The target was lactoylglutathione lyase from a Candidatus Bathyarchaeota archaeon.

Target sequence: MIEAIDHVEIVTRDMKKSIEFYTNVLGFSTHSRHKFDGSRGMTEIVYLKLGDSMLELLEFPDADEVGEGPQVGVRMFALRVSDMDEEVERLKGLGVEISQPPRNLGVSKRGEIKDPNGISIELRQW

Starting antibody Fv, with heavy (H:) and light (L:) chains each numbered sequentially: VH: QVQLVQSGAEVKKPGSSVKVSCKASGYDFSVFAYHWVRQAPGQGLEWMGWIFPGYGYAQYNEKFKGRVTITADKSTSTAYMELSSLRSEDTAVYYCARENDLIDYWGQGTTVTVSS VL: DIQMTQSPSSLSASVGDRVTITCKASQNIDDDLAWYQQKPGKAPKSLISSASTLQSGVPSRFSGSGSGTDFTLTISSLQPEDFATYFCQQYAVSESTFGQGTKVEIK

Backbone model:
Amino acid sequence: MIEAIDHVEIVTRDMKKSIEFYTNVLGFSTHSRHKFDGSRGMTEIVYLKLGDSMLELLEFPDADEVGEGPQVGVRMFALRVSDMDEEVERLKGLGVEISQPPRNLGVSKRGEIKDPNGISIELRQW
Amino acid sequence: QVQLVQSGAEVKKPGSSVKVSCKASGYDFSVFAYHWVRQAPGQGLEWMGWIFPGYGYAQYNEKFKGRVTITADKSTSTAYMELSSLRSEDTAVYYCARENDLIDYWGQGTTVTVSS
Amino acid sequence: DIQMTQSPSSLSASVGDRVTITCKASQNIDDDLAWYQQKPGKAPKSLISSASTLQSGVPSRFSGSGSGTDFTLTISSLQPEDFATYFCQQYAVSESTFGQGTKVEIK
């Protein structure tokens, strides 16, 4: 039986900047970290945790940037927030790009931010 | 409780091989790297290599690359180090150690004695 | 590979003394340096990561400083349980290396 989404994997060219964002700004904690010799393209792996949720960061210094326009595939992941307006104001104060301002959808509120790799992240309040 | 429990002491003849095990418990084995580090009597710590079981990647200290093999079995959460063509100079305590940025946990050590 | 050189190789000190141990890297390692304590017959124990970050449960009399190539471990007031051998380690690259160790002995 499938029990849960175990983790999401994120490719970055800059592990230091990505760790700083996900830990200092979004509140994840470092779970594990290891450097590779780069012979296979990957130079570092980091697992981050927030509660039961896990992210896997993979550093590939020569990775391509995300393509322009709509792409077939995984688009973004979502983070649940307890107070959308409070959280968005906090993130703005830390210099985070609010790529879509919060909107009230009736049963929920939705916003979007960008991580330092240009990846969109949904914020969701229920 | 993170634990790394190593196999017992070994006495070996020159020219033979030794395989030391390191069983991890209390956490997700596959998301950490495991180092092997040895210490000859009265000497410092000598890094032998690491394995990252999640991807099956390993790197060896070039000094040992022809004689050392580091493996892992994810189903038993166990890392292994095998050293071949043993000499008296290989008499040492062999440690496995978990890396999380630095080495945060060490096994108890396995004494390997190579008698000439 | 990156060579790590510790000084001194040994020292004698009394309880209450301030002890300083240095570690020098052969090239810049930023702050990717750890310190370990090892007592006779025991596995090493982690003390400090990232040159200056104290590990959980390590007494506040231990401190680390430095960046780049020159690093220092300080014990502000030596206690009886601190007589041990201390090692530095670089983890700036995937090939790790250790200093040769500094033995702290009772005077």

All structures and binding effects described here were computed, and none was measured.

## Heavy position 101

H:Asp101Ala was predicted to strengthen binding. This CDR-H3 residue made a backbone-to-backbone hydrogen bond with the target's Arg33, and alanine kept it. The unchanged contact did not explain the gain, though shedding a carboxylate may have lowered the cost of excluding water. The mutant became the baseline, the design on which further swaps were made and against which they were judged.

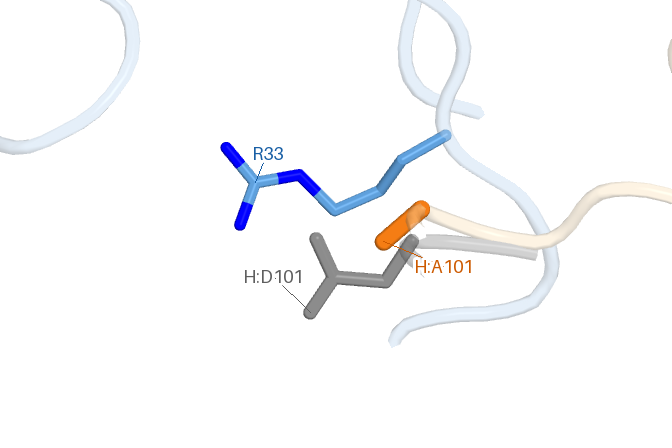
H:Asp101Ala beside target Arg33, with the old side chain in gray, the new one in orange and the target in blue. Only one of the repeated predictions is pictured each time, with dashes for its possible hydrogen bonds; the text follows the consensus of the predictions, so the two can differ.

## Heavy position 52

With H:Phe52Trp, predicted binding was far weaker. In CDR-H2, the phenylalanine had lain against the target's His34, Phe36 and Ile45. The tryptophan mutant could not be placed reliably on the target, so there were no trustworthy new contacts to compare, and the cause remained open. The swap was dropped.

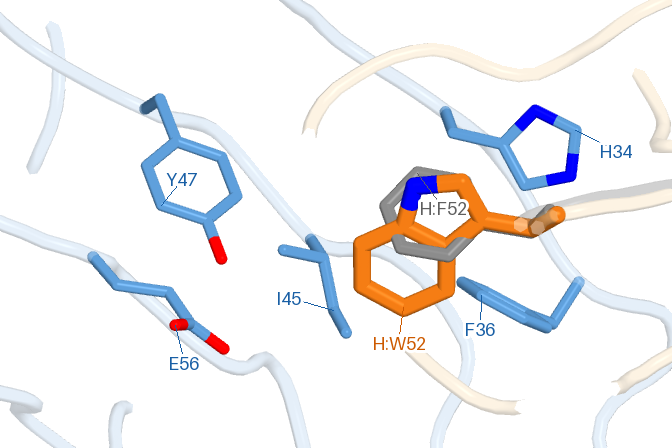
H:Phe52Trp with target His34, Phe36, Ile45, Tyr47 and Glu56.

## Heavy positions 31, 32 and 52

H:Val31Tyr + H:Phe32Asn + H:Phe52Tyr was a poorer predicted binder. In CDR-H1, H:Tyr31 kept the backbone hydrogen bond to target Ser32 and the packing against Tyr47, while adding contact with Met54 and a hydrogen bond to Asp6. H:Tyr52 met the same partners as the phenylalanine had.

H:Asn32, however, only grazed target His31 and Ser32, which the aromatic ring had covered, and H:Asn100 lost its hydrogen bond to the backbone of target Arg33. These losses plausibly outweighed the additions, though no swap could be blamed individually. None was kept.

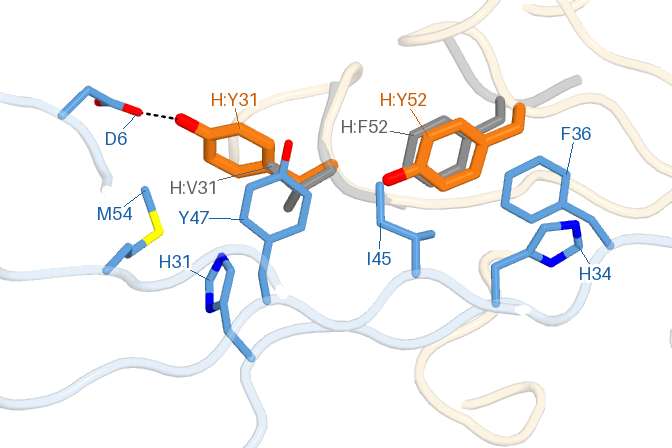
H:Val31Tyr and H:Phe52Tyr among target Asp6, His31, His34, Phe36, Ile45, Tyr47 and Met54.

## Heavy 100 and light 32

Predicted binding was stronger for H:Asn100Ser + L:Asp32Glu. The CDR-H3 asparagine had hydrogen-bonded to the backbone of target His31 and Arg33 and rested against Ser32. Serine instead paired its own backbone with that of Arg33, while H:Ala101 gave up the equivalent bond. In CDR-L1, glutamate preserved the salt bridge to target Lys35.

The smaller serine may have let the loop settle against the target strand, or the longer acid may have reached the lysine more comfortably. The two effects could not be separated, and both swaps entered the baseline.

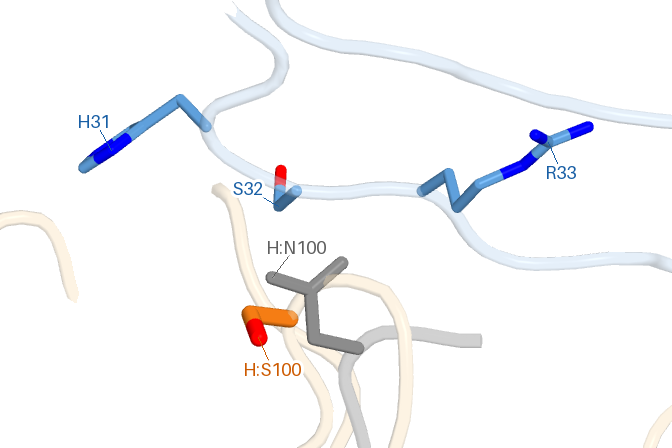
H:Asn100Ser alongside target His31, Ser32 and Arg33.

## Heavy 55 and light 32

H:Tyr55Phe + L:Glu32Asp was predicted to weaken binding. At CDR-H2 position 55, phenylalanine still lay against target Met42 and Ile45 and also reached Phe36, but without a hydroxyl it lost the hydrogen bond to Glu56. The return to aspartate in the light chain left the Lys35 salt bridge intact. Either the missing hydroxyl or the shorter acid could have been responsible, and the baseline stood.

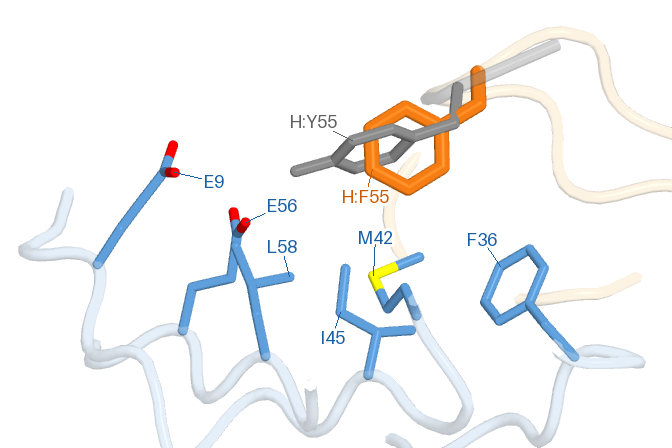
H:Tyr55Phe near target Phe36, Met42, Ile45 and Glu56.

## Light position 32

L:Glu32His gave a poorer predicted binder. Histidine made only slight contact with target Lys35, where glutamate had formed a salt bridge, and the backbone of L:Tyr91 lost its hydrogen bond to the same lysine. A mostly neutral ring is a poor substitute for a carboxylate, so the acid probably both compensated the lysine's charge and held it in place for CDR-L3. Glutamate stayed.

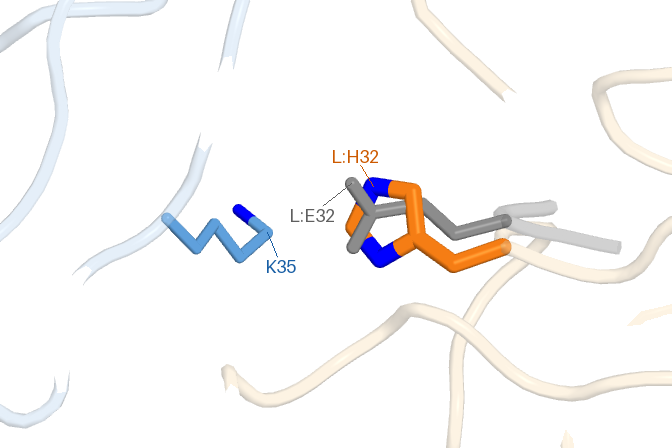
L:Glu32His next to target Lys35.

## Heavy 31 and light 93

H:Val31Ile + L:Val93Thr left predicted binding about the same. Isoleucine reproduced valine's backbone hydrogen bond to target Ser32 and its packing against Tyr47. In CDR-L3, position 93 only brushed target Lys35 with either side chain. These conservative swaps offered the target nothing new and were not adopted.

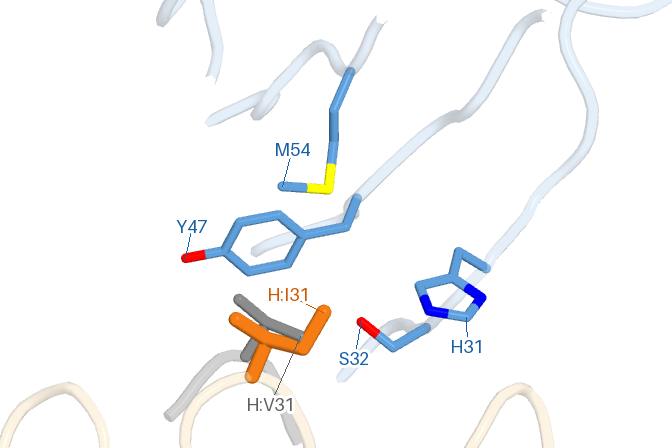
H:Val31Ile with target His31, Ser32, Tyr47 and Met54.

## Heavy 31 and 52, light 93

Predicted binding was also essentially unchanged for H:Val31Ile + H:Phe52Trp + L:Val93Thr. This time tryptophan covered target His34, Phe36 and Ile45 and extended to Tyr47. H:Ile31 added contact with target Met54, while L:Thr93 remained peripheral. Elsewhere, L:Asp30 gained a salt bridge to target Lys16, and H:Tyr55 lost its hydrogen bond to Glu56.

Set against the previous mutant, the indole was tolerated but brought no net benefit. Its earlier setback therefore seemed to depend on context, and did not show that the ring was simply too big. The baseline was retained.

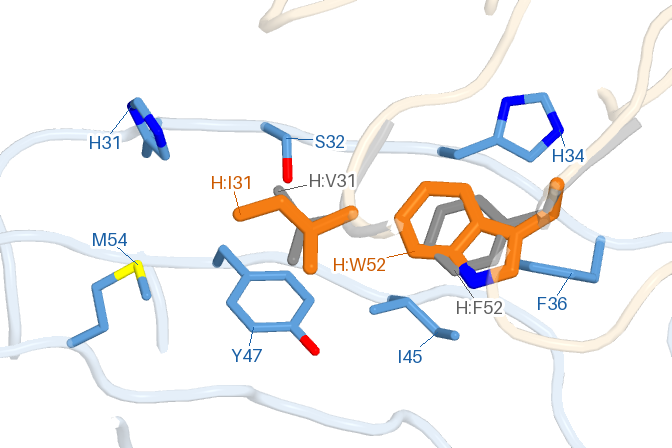
H:Phe52Trp and H:Val31Ile against target Ser32, His34, Phe36, Ile45, Tyr47 and Met54.

## Heavy positions 31, 34 and 57

H:Val31Ile + H:Tyr34Thr + H:Tyr57Glu was a better predicted binder. In CDR-H2, H:Tyr57 had leaned on target Phe36 and Arg40. Glutamate kept the Phe36 contact and formed a salt bridge with Arg40, although it also came close to the like-charged Asp37. H:Ile31 made the same contacts as valine, and CDR-H1 position 34 had no persistent target contact before or after.

The new charge pair was the most visible explanation, but it was never tested alone, and threonine might have acted indirectly through the loop's shape. All three swaps were carried forward.

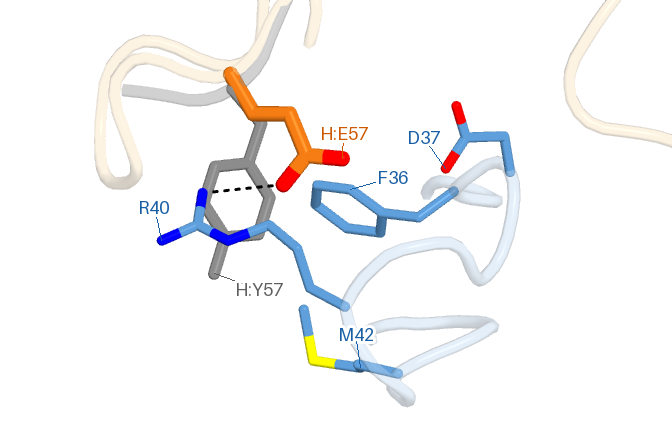
H:Tyr57Glu among target Phe36, Asp37, Arg40 and Met42.

## Heavy position 32

H:Phe32Ser was predicted to weaken binding. The phenyl ring had covered target His31 and Ser32, whereas serine hardly reached Ser32 and left His31 altogether. This single swap echoed the earlier asparagine mutant and suggested that the position needed a broad side chain to lie over the strand. Phenylalanine was kept.

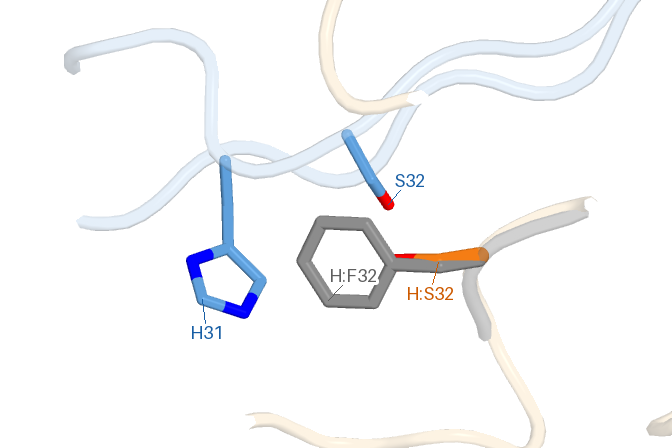
H:Phe32Ser opposite target His31 and Ser32.

## Light position 93

On its own, L:Val93Thr made little difference to predicted binding. Valine and threonine are similar in shape, and each only skimmed target Lys35, so the new hydroxyl apparently found no useful partner. Valine remained.

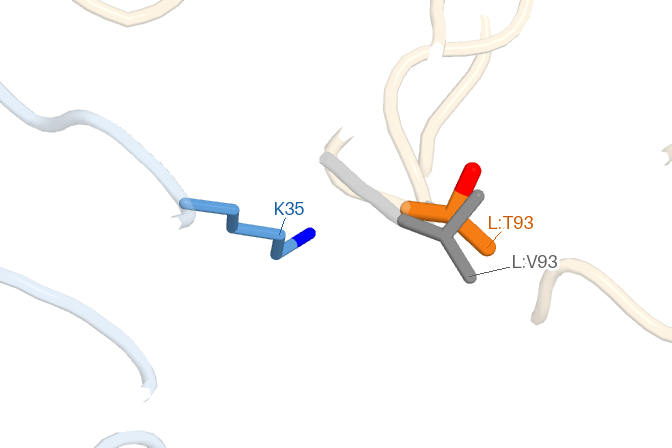
L:Val93Thr near target Lys35.

## Heavy positions 52 and 55

H:Phe52Trp + H:Tyr55Leu was about as good a predicted binder as the baseline. Tryptophan again added target Tyr47 to the contacts with His34, Phe36 and Ile45. Leucine left Met42 and Ile45 and settled against Phe36. H:Tyr55 already lacked its hydrogen bond to target Glu56 in this baseline, so that bond was not at stake. The pair may simply have redistributed nonpolar packing, and it was not taken up.

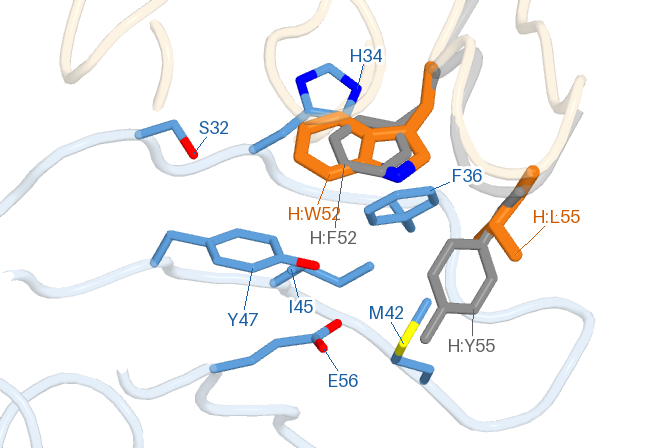
H:Phe52Trp and H:Tyr55Leu with target His34, Phe36, Met42, Ile45, Tyr47 and Glu56.

## Heavy positions 33 and 59

For H:Ala33Arg + H:Gln59Asn, predicted binding was much weaker. The CDR-H1 alanine had sat against target His34. Arginine kept that contact, and the residue added hydrogen bonds from its backbone to His34 and to the backbone of Lys35. Yet H:Trp50 lost its packing on His34, H:Glu99 its hydrogen bond to His34, and H:Ala101 its contact with Arg33. In CDR-H2, position 59 lost only a faint contact with target Asp37.

The long, charged arginine probably crowded the site around His34, although the swaps were not separated. Both were discarded.

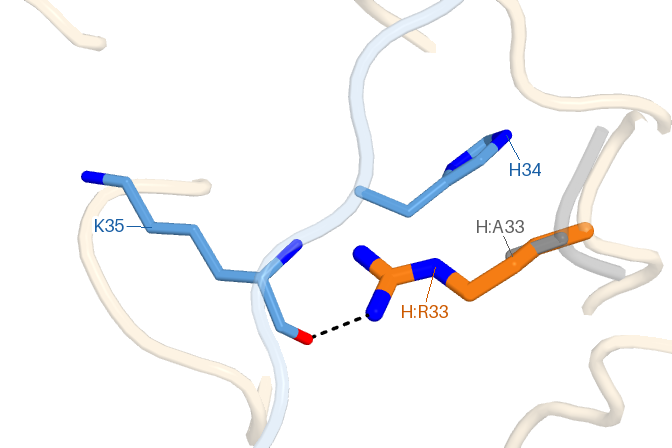
H:Ala33Arg beside target His34 and Lys35.

## Heavy positions 32, 33 and 55

H:Phe32Gln + H:Ala33Ser + H:Tyr55His was a far poorer predicted binder. Glutamine still touched target Ser32 but exchanged ring packing on His31 for a hydrogen bond to its backbone. Serine added a hydrogen bond to target His34, while histidine scarcely reached Met42 and Ile45. H:Glu99 also lost its packing on His34, and L:Tyr91 its backbone bond to Lys35.

New polar bonds apparently could not repay the lost packing, though the damage could not be assigned to one swap. The baseline was unchanged.

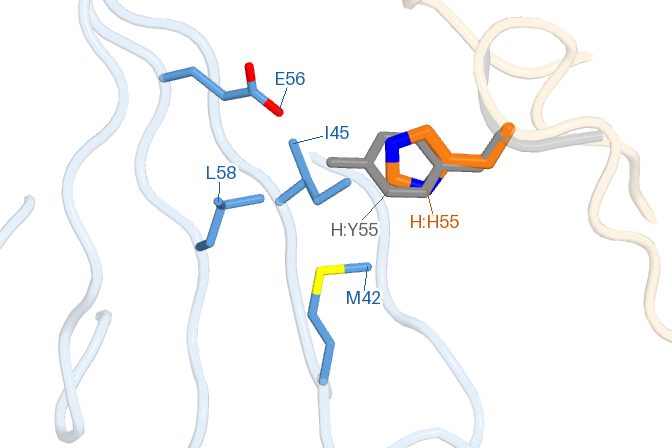
H:Tyr55His with target Met42, Ile45, Glu56 and Leu58.

## The final design and the target's preferences

The best design carried H:Val31Ile + H:Tyr34Thr + H:Tyr57Glu + H:Asn100Ser + H:Asp101Ala + L:Asp32Glu. Its predicted binding was far stronger than that of the starting antibody, and its interface was modelled with confidence.

Final sequence: VH: QVQLVQSGAEVKKPGSSVKVSCKASGYDFSIFATHWVRQAPGQGLEWMGWIFPGYGEAQYNEKFKGRVTITADKSTSTAYMELSSLRSEDTAVYYCARESALIDYWGQGTTVTVSS VL: DIQMTQSPSSLSASVGDRVTITCKASQNIDDELAWYQQKPGKAPKSLISSASTLQSGVPSRFSGSGSGTDFTLTISSLQPEDFATYFCQQYAVSESTFGQGTKVEIK

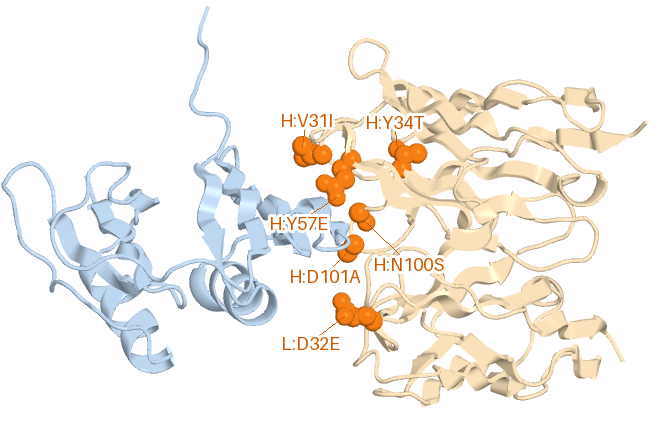
The final complex, with the target in pale blue, the antibody in pale orange and the side chains that differ from the start as orange spheres.

The predictions favored a binder that followed the target from His31 to Phe36. Backbone hydrogen bonds from H:Ile31 and H:Ser100 held target Ser32 and Arg33, with small side chains at heavy positions 100 and 101. H:Phe32 covered His31 and Ser32, while a compact H:Ala33 left room for H:Trp50, H:Phe52 and H:Glu99 around His34. Heavy positions 52 and 55 suited large hydrophobic side chains facing target Phe36, Met42 and Ile45, with some freedom in how they shared that surface.

Acids were favored opposite the target's basic residues. The best evidence was for L:Glu32 at Lys35, supported by the backbones of L:Tyr91 and L:Ala92. H:Glu57 at Arg40 and L:Asp30 at Lys16 fitted the same pattern but were not tested alone. Conservative swaps at heavy 31 and light 93 mattered little.

The predictions argued against losing the acid at light 32, replacing the ring at heavy 32 with a polar side chain and, less certainly, crowding heavy 33 or putting histidine at heavy 55. Mutants that added hydrogen bonds while giving up packing along the target strand were poorer predicted binders.